The starting design was a 65-residue minibinder that laid two helices, joined by a short loop, across the strands and neighbouring loops of its target, a cohesin domain-containing protein. Every statement about binding here rests on a prediction for the interface, with structures and outcomes alike computed rather than measured.

Target sequence: MVTSIPAFHVSDLSKVEGSGDVFIDSRKDAVSSGVFGVRLAVHFDPVVDDYPVGTLQIKVDLSDSAKGIFKATSIELINSYGKHNPTVYLTGRCLPEASTGTVQPKGCRFWLMIANNKSGTTAQGTPDIVGFAIHDRSGNRIAYCTGPLKSGDFIVAAK

Starting design: MSKLQKRALKLQKAALKFLKMYEKQLDKGPLSEEEIIEEFDIVFELIGVESKIYFKLLNGESDDD

Predicted structure:
Amino acid sequence: MVTSIPAFHVSDLSKVEGSGDVFIDSRKDAVSSGVFGVRLAVHFDPVVDDYPVGTLQIKVDLSDSAKGIFKATSIELINSYGKHNPTVYLTGRCLPEASTGTVQPKGCRFWLMIANNKSGTTAQGTPDIVGFAIHDRSGNRIAYCTGPLKSGDFIVAAK
Amino acid sequence: MSKLQKRALKLQKAALKFLKMYEKQLDKGPLSEEEIIEEFDIVFELIGVESKIYFKLLNGESDDD
């Protein structure tokens, strides 16, 4: 959020790790259909860290979104919280992987939220909820979706 | 601060308010899948509109509210 409107963000003690895929096919209020995947391991300890530390990528294969793998180049903010359904909020910068297309955004911004439903995989309990948005350098939202995890699992450490 | 910048700031503050309310709800008890999805969608929508307005201002586009 460099040069943007003054940010309200401050990172706080936080940790998230895991991977999973969300499949959106028939949800009535879905913005898109298809699949997206998230893989990450990110933490921040305000005592020893100046910035959030870790890796994050979002693989997008959704009908109304720019498709590809978006890898974080920096994680600017992380905050995790919640006694029930521990939830993490992250934002930062990302780059798409090279594609066969003619133009790739030089740099993008991402926002990601993951809520643990603590039940494990979708086959065994209530699913984790994952949502993301990716904006290009012009501020256009080029990818966006929220939905229940189909496969995989995330662990969100709440304070 | 321009008119569009003030509006974008209001949207950012609204997204923060929703996040704070969500955090408080998570300390009271679990939310349903639908409630969590709705909260996420609201926050992302506000961030999306705010970001687009702010970037239009940086590029010198006119205020058209």

Helix 2 covered the target's strands, with binder I36, I37, F40 and F44 against a largely nonpolar surface that included target W111, M113, A115 and I129. On helix 1, binder L19 reached target F8, and binder Y22 hydrogen-bonded to target T87. Where that helix turned into the loop, binder L26, P30 and L31 met the target's stretch from Y81 to N85.

## Variant 1: K52L

The thing to know about K52L is that it weakened the predicted interaction with the target. On helix 2, the lysine had only grazed target G139 and N140, whereas leucine settled against G139. A glycine offers little surface for burying a leucine, although the contacts did not clearly explain the loss. The starting design remained the current lead.

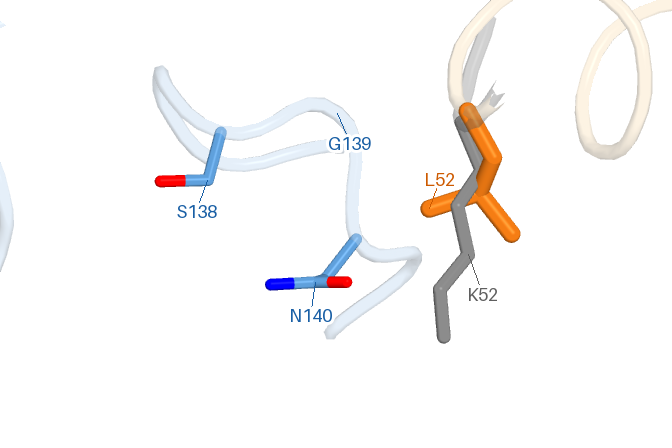
K52L beside target S138, G139 and N140, with the old side chain in gray, the new one in orange and target residues in blue. These views use one predicted model apiece and draw its polar contacts as dashes; the discussion ignores those that don't recur across predictions.

## Variant 2: L26G

Compared with the current lead, the binder carrying L26G showed a loss of predicted affinity. At the end of helix 1, leucine had rested against target Y81, G82, H84 and N85 while its backbone hydrogen-bonded to those of K83 and H84. Glycine kept only a faint contact with H84. Removing the side chain probably both emptied this niche and loosened the backbone, and new contacts elsewhere did not compensate.

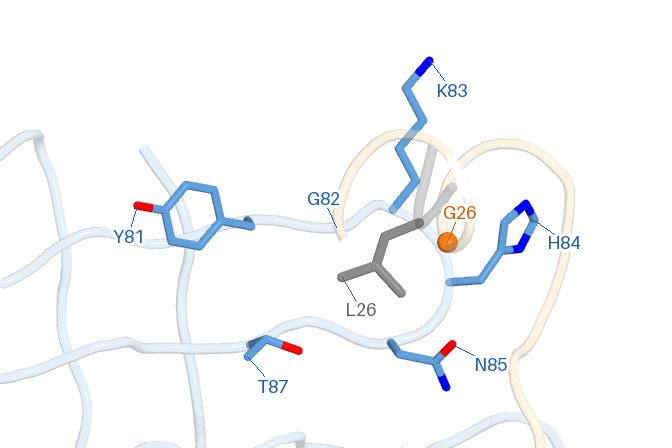
L26G with target Y81 through N85 and T87.

## Variant 3: Y54W

The Y54W variant was expected to bind about as well as the current lead. Late in helix 2, tyrosine had leaned on target T3; tryptophan met V2, I5 and P6 instead, and binder Q12 gained a hydrogen bond to the backbone of target P6. Reaching more of the target's N-terminal segment brought no evident benefit, and the change was not kept.

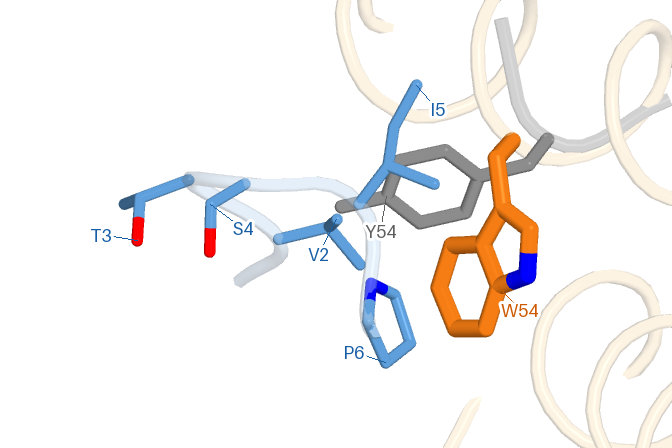
Y54W alongside target V2 through P6.

## Variant 4: E23R and F40L

Together, E23R and F40L weakened the modelled interaction. On helix 1, arginine preserved the contact with target Y81 and added a hydrogen bond to N79. On helix 2, leucine retained target M113 and T146 but gave up T87, I114, A115, I129 and V130. Underfilling the space left by the aromatic ring was the likelier cause, though neither change was tested alone.

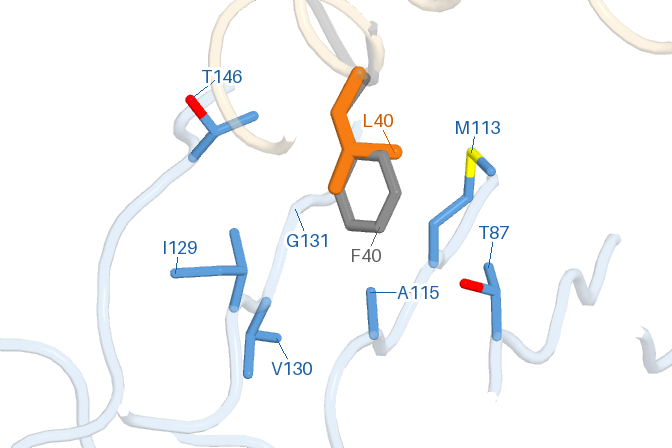
F40L among target T87, M113, A115, I129 and T146.

## Variant 5: E33L

Relative to the current lead, the binder with E33L lost computed affinity. Near the start of helix 2, glutamate had lain against target P127, I129 and P148, while leucine no longer reached P148. Binder L19 also lost target F8. Glutamate can pack through its methylene groups and suits the first turn of a helix, which may be why a more hydrophobic residue was no improvement.

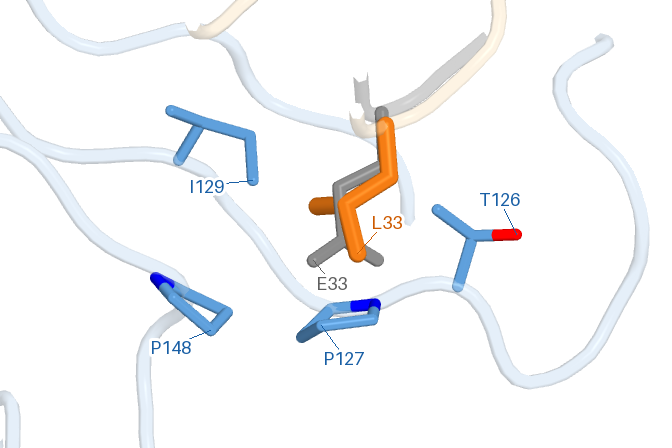
E33L near target T126, P127, I129 and P148.

## Variant 6: S51Q

The S51Q variant was predicted to bind more tightly than the current lead. Serine, on helix 2, had touched and hydrogen-bonded to target H135. Glutamine gave up that bond but lay against both W111 and H135, suggesting that its greater reach across these rings mattered more. The salt bridge from binder E45 to target R141 also disappeared. S51Q was carried forward, making this variant the current lead.

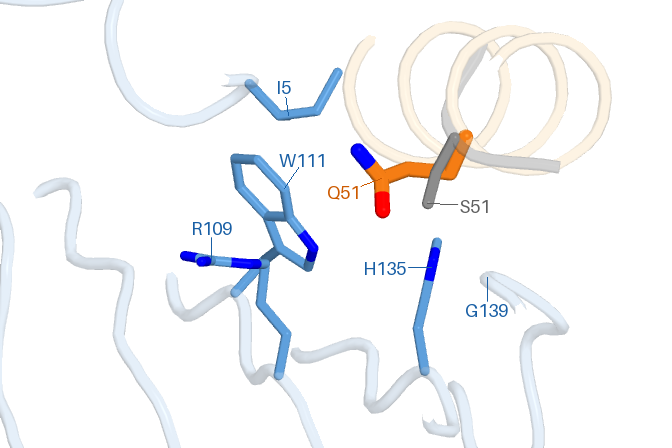
S51Q with target I5, R109, W111, H135 and G139.

## Variant 7: L16T and G29S

The point about L16T with G29S is that the pair left the predicted interaction essentially alone. On helix 1, leucine's packing against target F8 gave way to a hydrogen bond from threonine to the F8 backbone, possibly an even trade. In the binder's loop, serine skimmed target H84 just as glycine had. Neither change was retained.

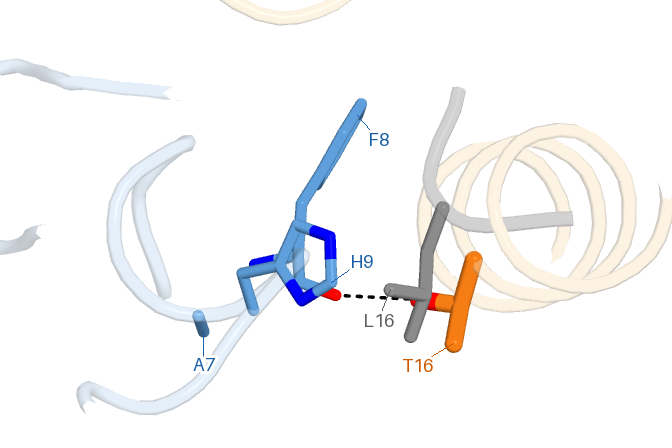
L16T next to target A7, F8 and H9.

## Variant 8: P30H

Against the current lead, the binder carrying P30H showed a large loss of predicted affinity. The loop proline had sat against target H84, but histidine found no lasting partner. Backbone hydrogen bonds from binder L26 to target H84 and from binder L31 to target N85 vanished too. Proline restricts backbone rotation, so it probably held its neighbours in position to make those bonds.

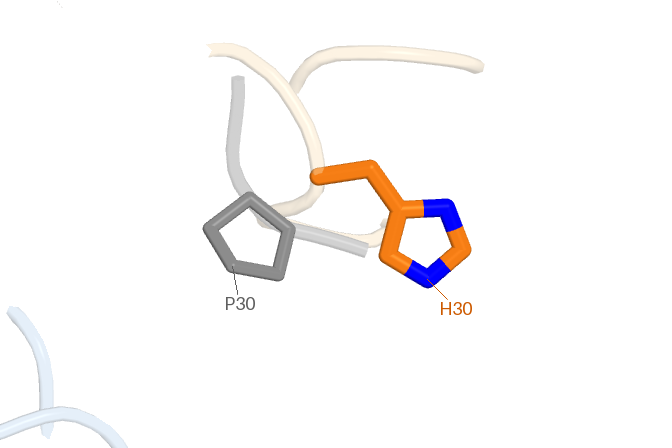
P30H, with the earlier binder superimposed on the new pose and no target residue near enough to draw.

## Variant 9: F40W

The F40W variant was expected to bind far less tightly than the current lead. Tryptophan kept most of phenylalanine's partners on the strands and added target G131, but lost T87. Binder Y22 also lost its packing and hydrogen bond with target T87, and binder L26 its backbone bond to target H84. The larger ring seemed to fit only at the expense of helix 1.

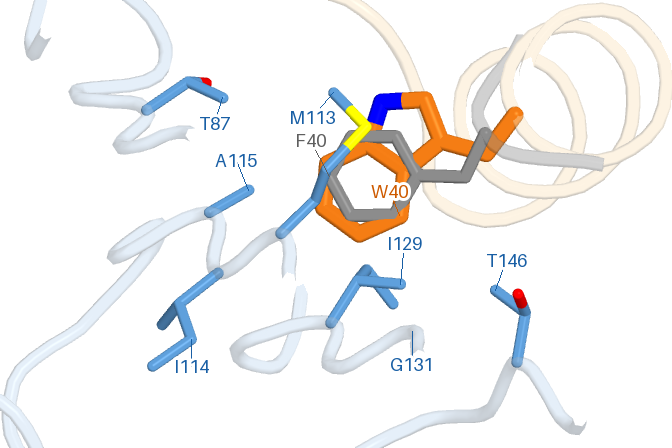
F40W among target T87, M113, A115, I129, G131 and T146.

## Variant 10: L16Q and E50H

Taken together, L16Q and E50H strengthened the predicted interaction. On helix 1, glutamine kept leucine's contact with target F8 and added packing against A7 and a hydrogen bond to its backbone. On helix 2, histidine met target F8 where glutamate had met I5. Binder A15 and I47 also gained contact with target F8, so enclosing that ring between the helices plausibly helped. Neither change could be credited alone, and both joined S51Q in the current lead.

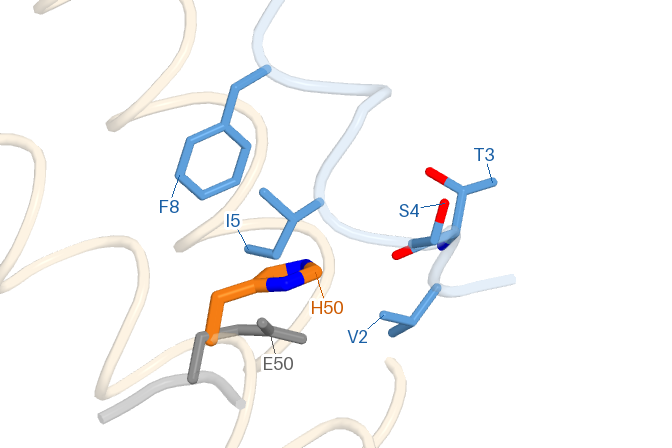
E50H with target V2 through I5 and F8.

## Variant 11: Q5E and G29E

Compared with the current lead, the binder bearing Q5E and G29E showed little change in computed affinity. Binder position 5, early in helix 1, only brushed target V2 before and after, as did loop position 29 with target H84. The added charges probably stayed exposed to water. The current lead stood.

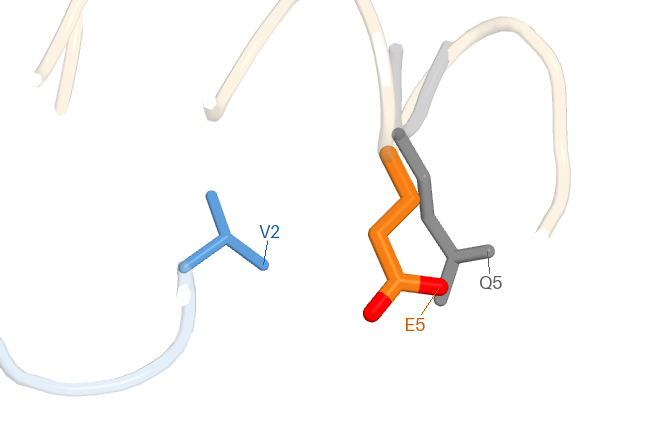
Q5E beside target V2.

## Variant 12: Q5M and L19K

The variant combining Q5M and L19K was predicted to bind less tightly than the current lead. Methionine lost glutamine's marginal contact with target V2. Further along helix 1, leucine had nestled against target F8, H9 and Y89, whereas lysine made no persistent contact. The binder shifted, bringing its F18 against target I5 and F8. A charge in that aromatic patch was the likelier culprit, although L19K was not tested separately.

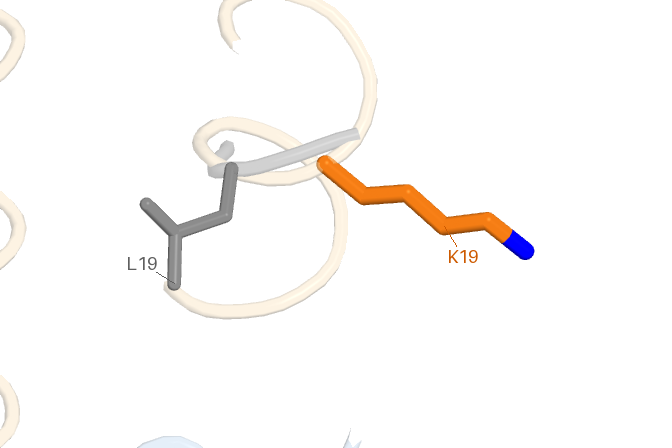
L19K, with the earlier binder overlaid on the new pose and no target residue within drawing distance.

## Variant 13: F40W

Made this time alongside binder Q16 and H50, F40W again weakened the modelled interaction, though by a smaller margin over its own parent. Tryptophan gained target V130 and G131 while losing T87 and T146, and binder Y22 once more came away from target T87. The repeat supported the inference that this site had room for phenylalanine but not comfortably for a fused ring system.

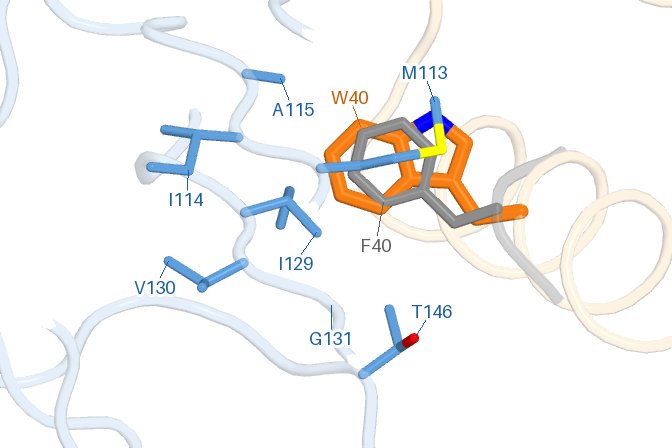
F40W with target M113 through A115, I129 through G131 and T146.

## Variant 14: L26Y and L31P

Relative to the current lead, the binder with L26Y and L31P suffered a steep fall in predicted affinity. Tyrosine lost leucine's packing and backbone bonds at the end of helix 1 and merely grazed target H84. In the loop, proline touched target N85 but lost the backbone hydrogen bond to it, consistent with having no amide hydrogen to donate. Binder Y22 also lost its bond to target T87. Either change could have unseated this region.

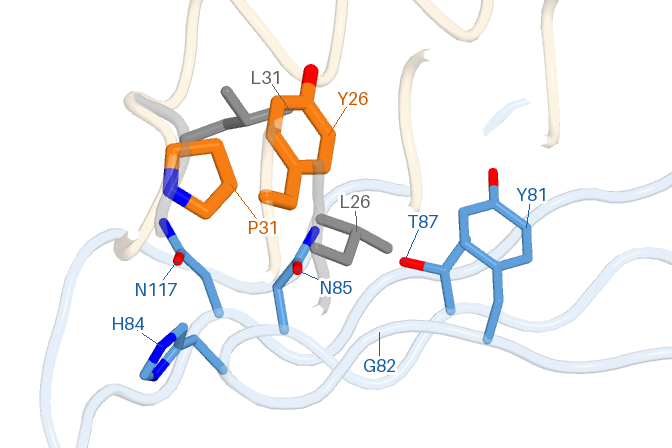
L26Y and L31P near target Y81, G82, H84, N85, T87 and N117.

## Variant 15: L26I and G29E

With L26I and G29E, the binder was expected to hold the target much as the current lead did. Isoleucine no longer packed against target H84, but it kept Y81, G82 and N85 and the backbone bonds to K83 and H84. The loop glutamate made only glancing contact with target H84 and N85. An aliphatic side chain of leucine's size apparently sufficed, though neither change was adopted.

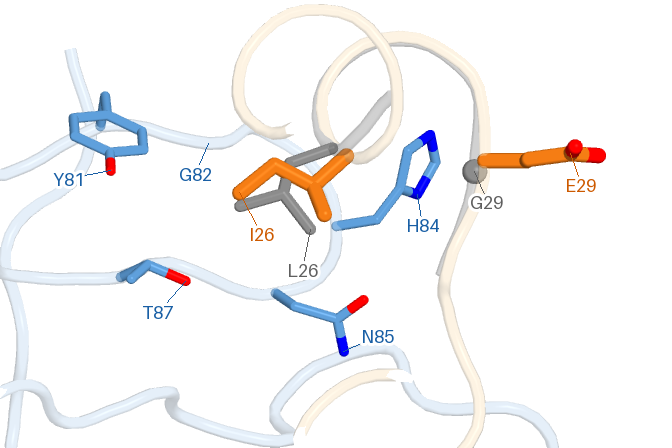
L26I and G29E beside target Y81, G82, H84, N85 and T87.

## Variant 16: G29E

The thing to note about G29E alone is that it left the predicted interaction about where it was. Glutamate, like glycine, scarcely met target H84. Loop glycines sometimes adopt backbone angles that other residues resist, but this one appeared replaceable. The current lead was unchanged.

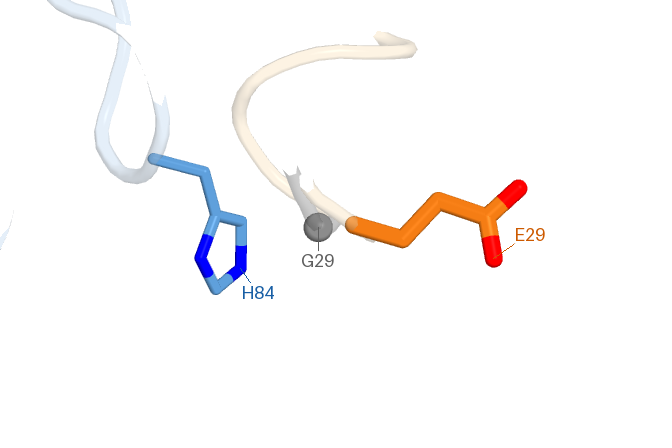
G29E next to target H84.

## Variant 17: Q5E

In comparison with the current lead, the binder carrying only Q5E showed no appreciable change in modelled affinity. Both side chains lay at the fringe of the interface, just within reach of target V2, where exchanging an amide for a carboxylate presumably had little to disturb. The change was not kept.

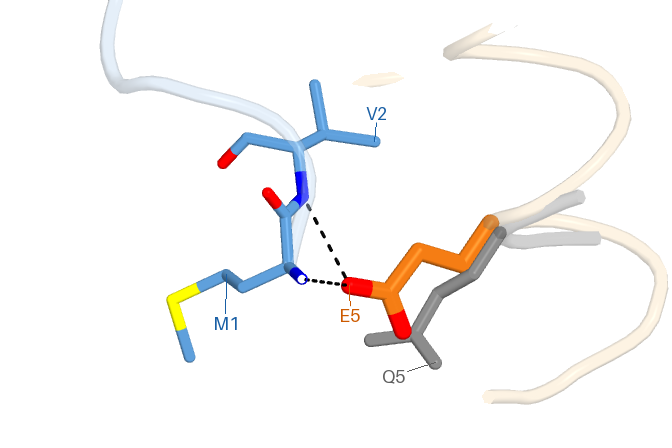
Q5E near target M1 and V2.

## Variant 18: L26G

The L26G variant was predicted to bind less tightly than the current lead, as it had been when made from the starting design. Glycine this time preserved the backbone bond to target H84, but lost the bond to K83 and leucine's packing. Binder Q12 and H50 also lost target F8. The surviving backbone bond apparently could not stand in for the side chain.

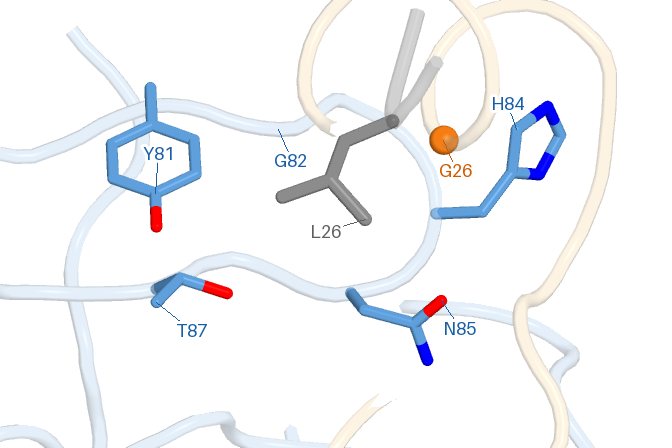
L26G with target Y81, G82, H84, N85 and T87.

## Variant 19: D27P and G29Y

Together, D27P and G29Y greatly weakened the predicted interaction. At the end of helix 1, aspartate had hydrogen-bonded to the backbone of target K83; proline only brushed H84, as tyrosine did in place of the loop glycine. Binder Y22 lost its bond to target T87, and binder A8 and L19 lost target V2 and H9, respectively. Proline may have distorted the helix, but a contribution from the bulky tyrosine could not be excluded.

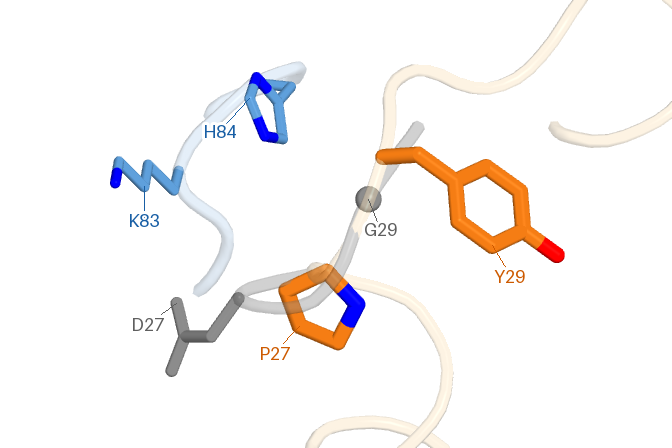
D27P and G29Y near target K83 and H84, with the earlier binder superimposed on the new pose.

## The final design and the target's preferences

The best design overall was variant 10, which carried L16Q, E50H and S51Q. Its predicted binding was far better than that of the starting design, and its interface was modelled with confidence.

Final design: MSKLQKRALKLQKAAQKFLKMYEKQLDKGPLSEEEIIEEFDIVFELIGVHQKIYFKLLNGESDDD

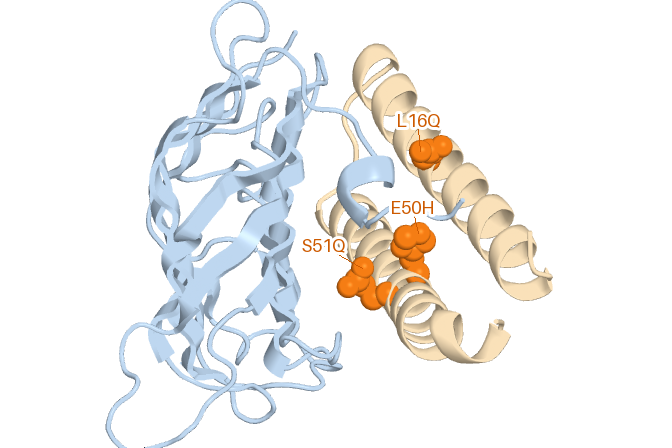
The whole final complex, with the target in pale blue, the binder in pale orange and side chains that differ from the start as orange spheres.

The predictions favored a hydrophobic helix face over the target's strands, centred on a phenylalanine at binder position 40. Tryptophan fared worse there, as did leucine in a paired change. Binder I36, I37, F44 and I47 completed that face, and binder D41 hydrogen-bonded to target Y144 and T146, though these binder positions were never varied. Toward the ends of the helix, glutamate was preferred to leucine at 33, lysine to leucine at 52, and glutamine to serine at 51, where it spanned target W111 and H135.

Around target F8, the favored arrangement combined a nonpolar binder L19 with the Q16 and H50 pair. Beside target Y81 through T87, it was an aliphatic leucine or isoleucine at binder position 26, proline at 30, and intact hydrogen bonds from binder Y22 and the backbones of positions 26 and 31. Binder positions 5, 29 and 54 accepted some substitutions without predicted gain. The changes to avoid were those that stripped the side chain from position 26 or replaced the proline at 30 with histidine and, on the less certain evidence of paired changes, those that put a charge at 19, an aromatic ring at 26, or a proline at 27 or 31.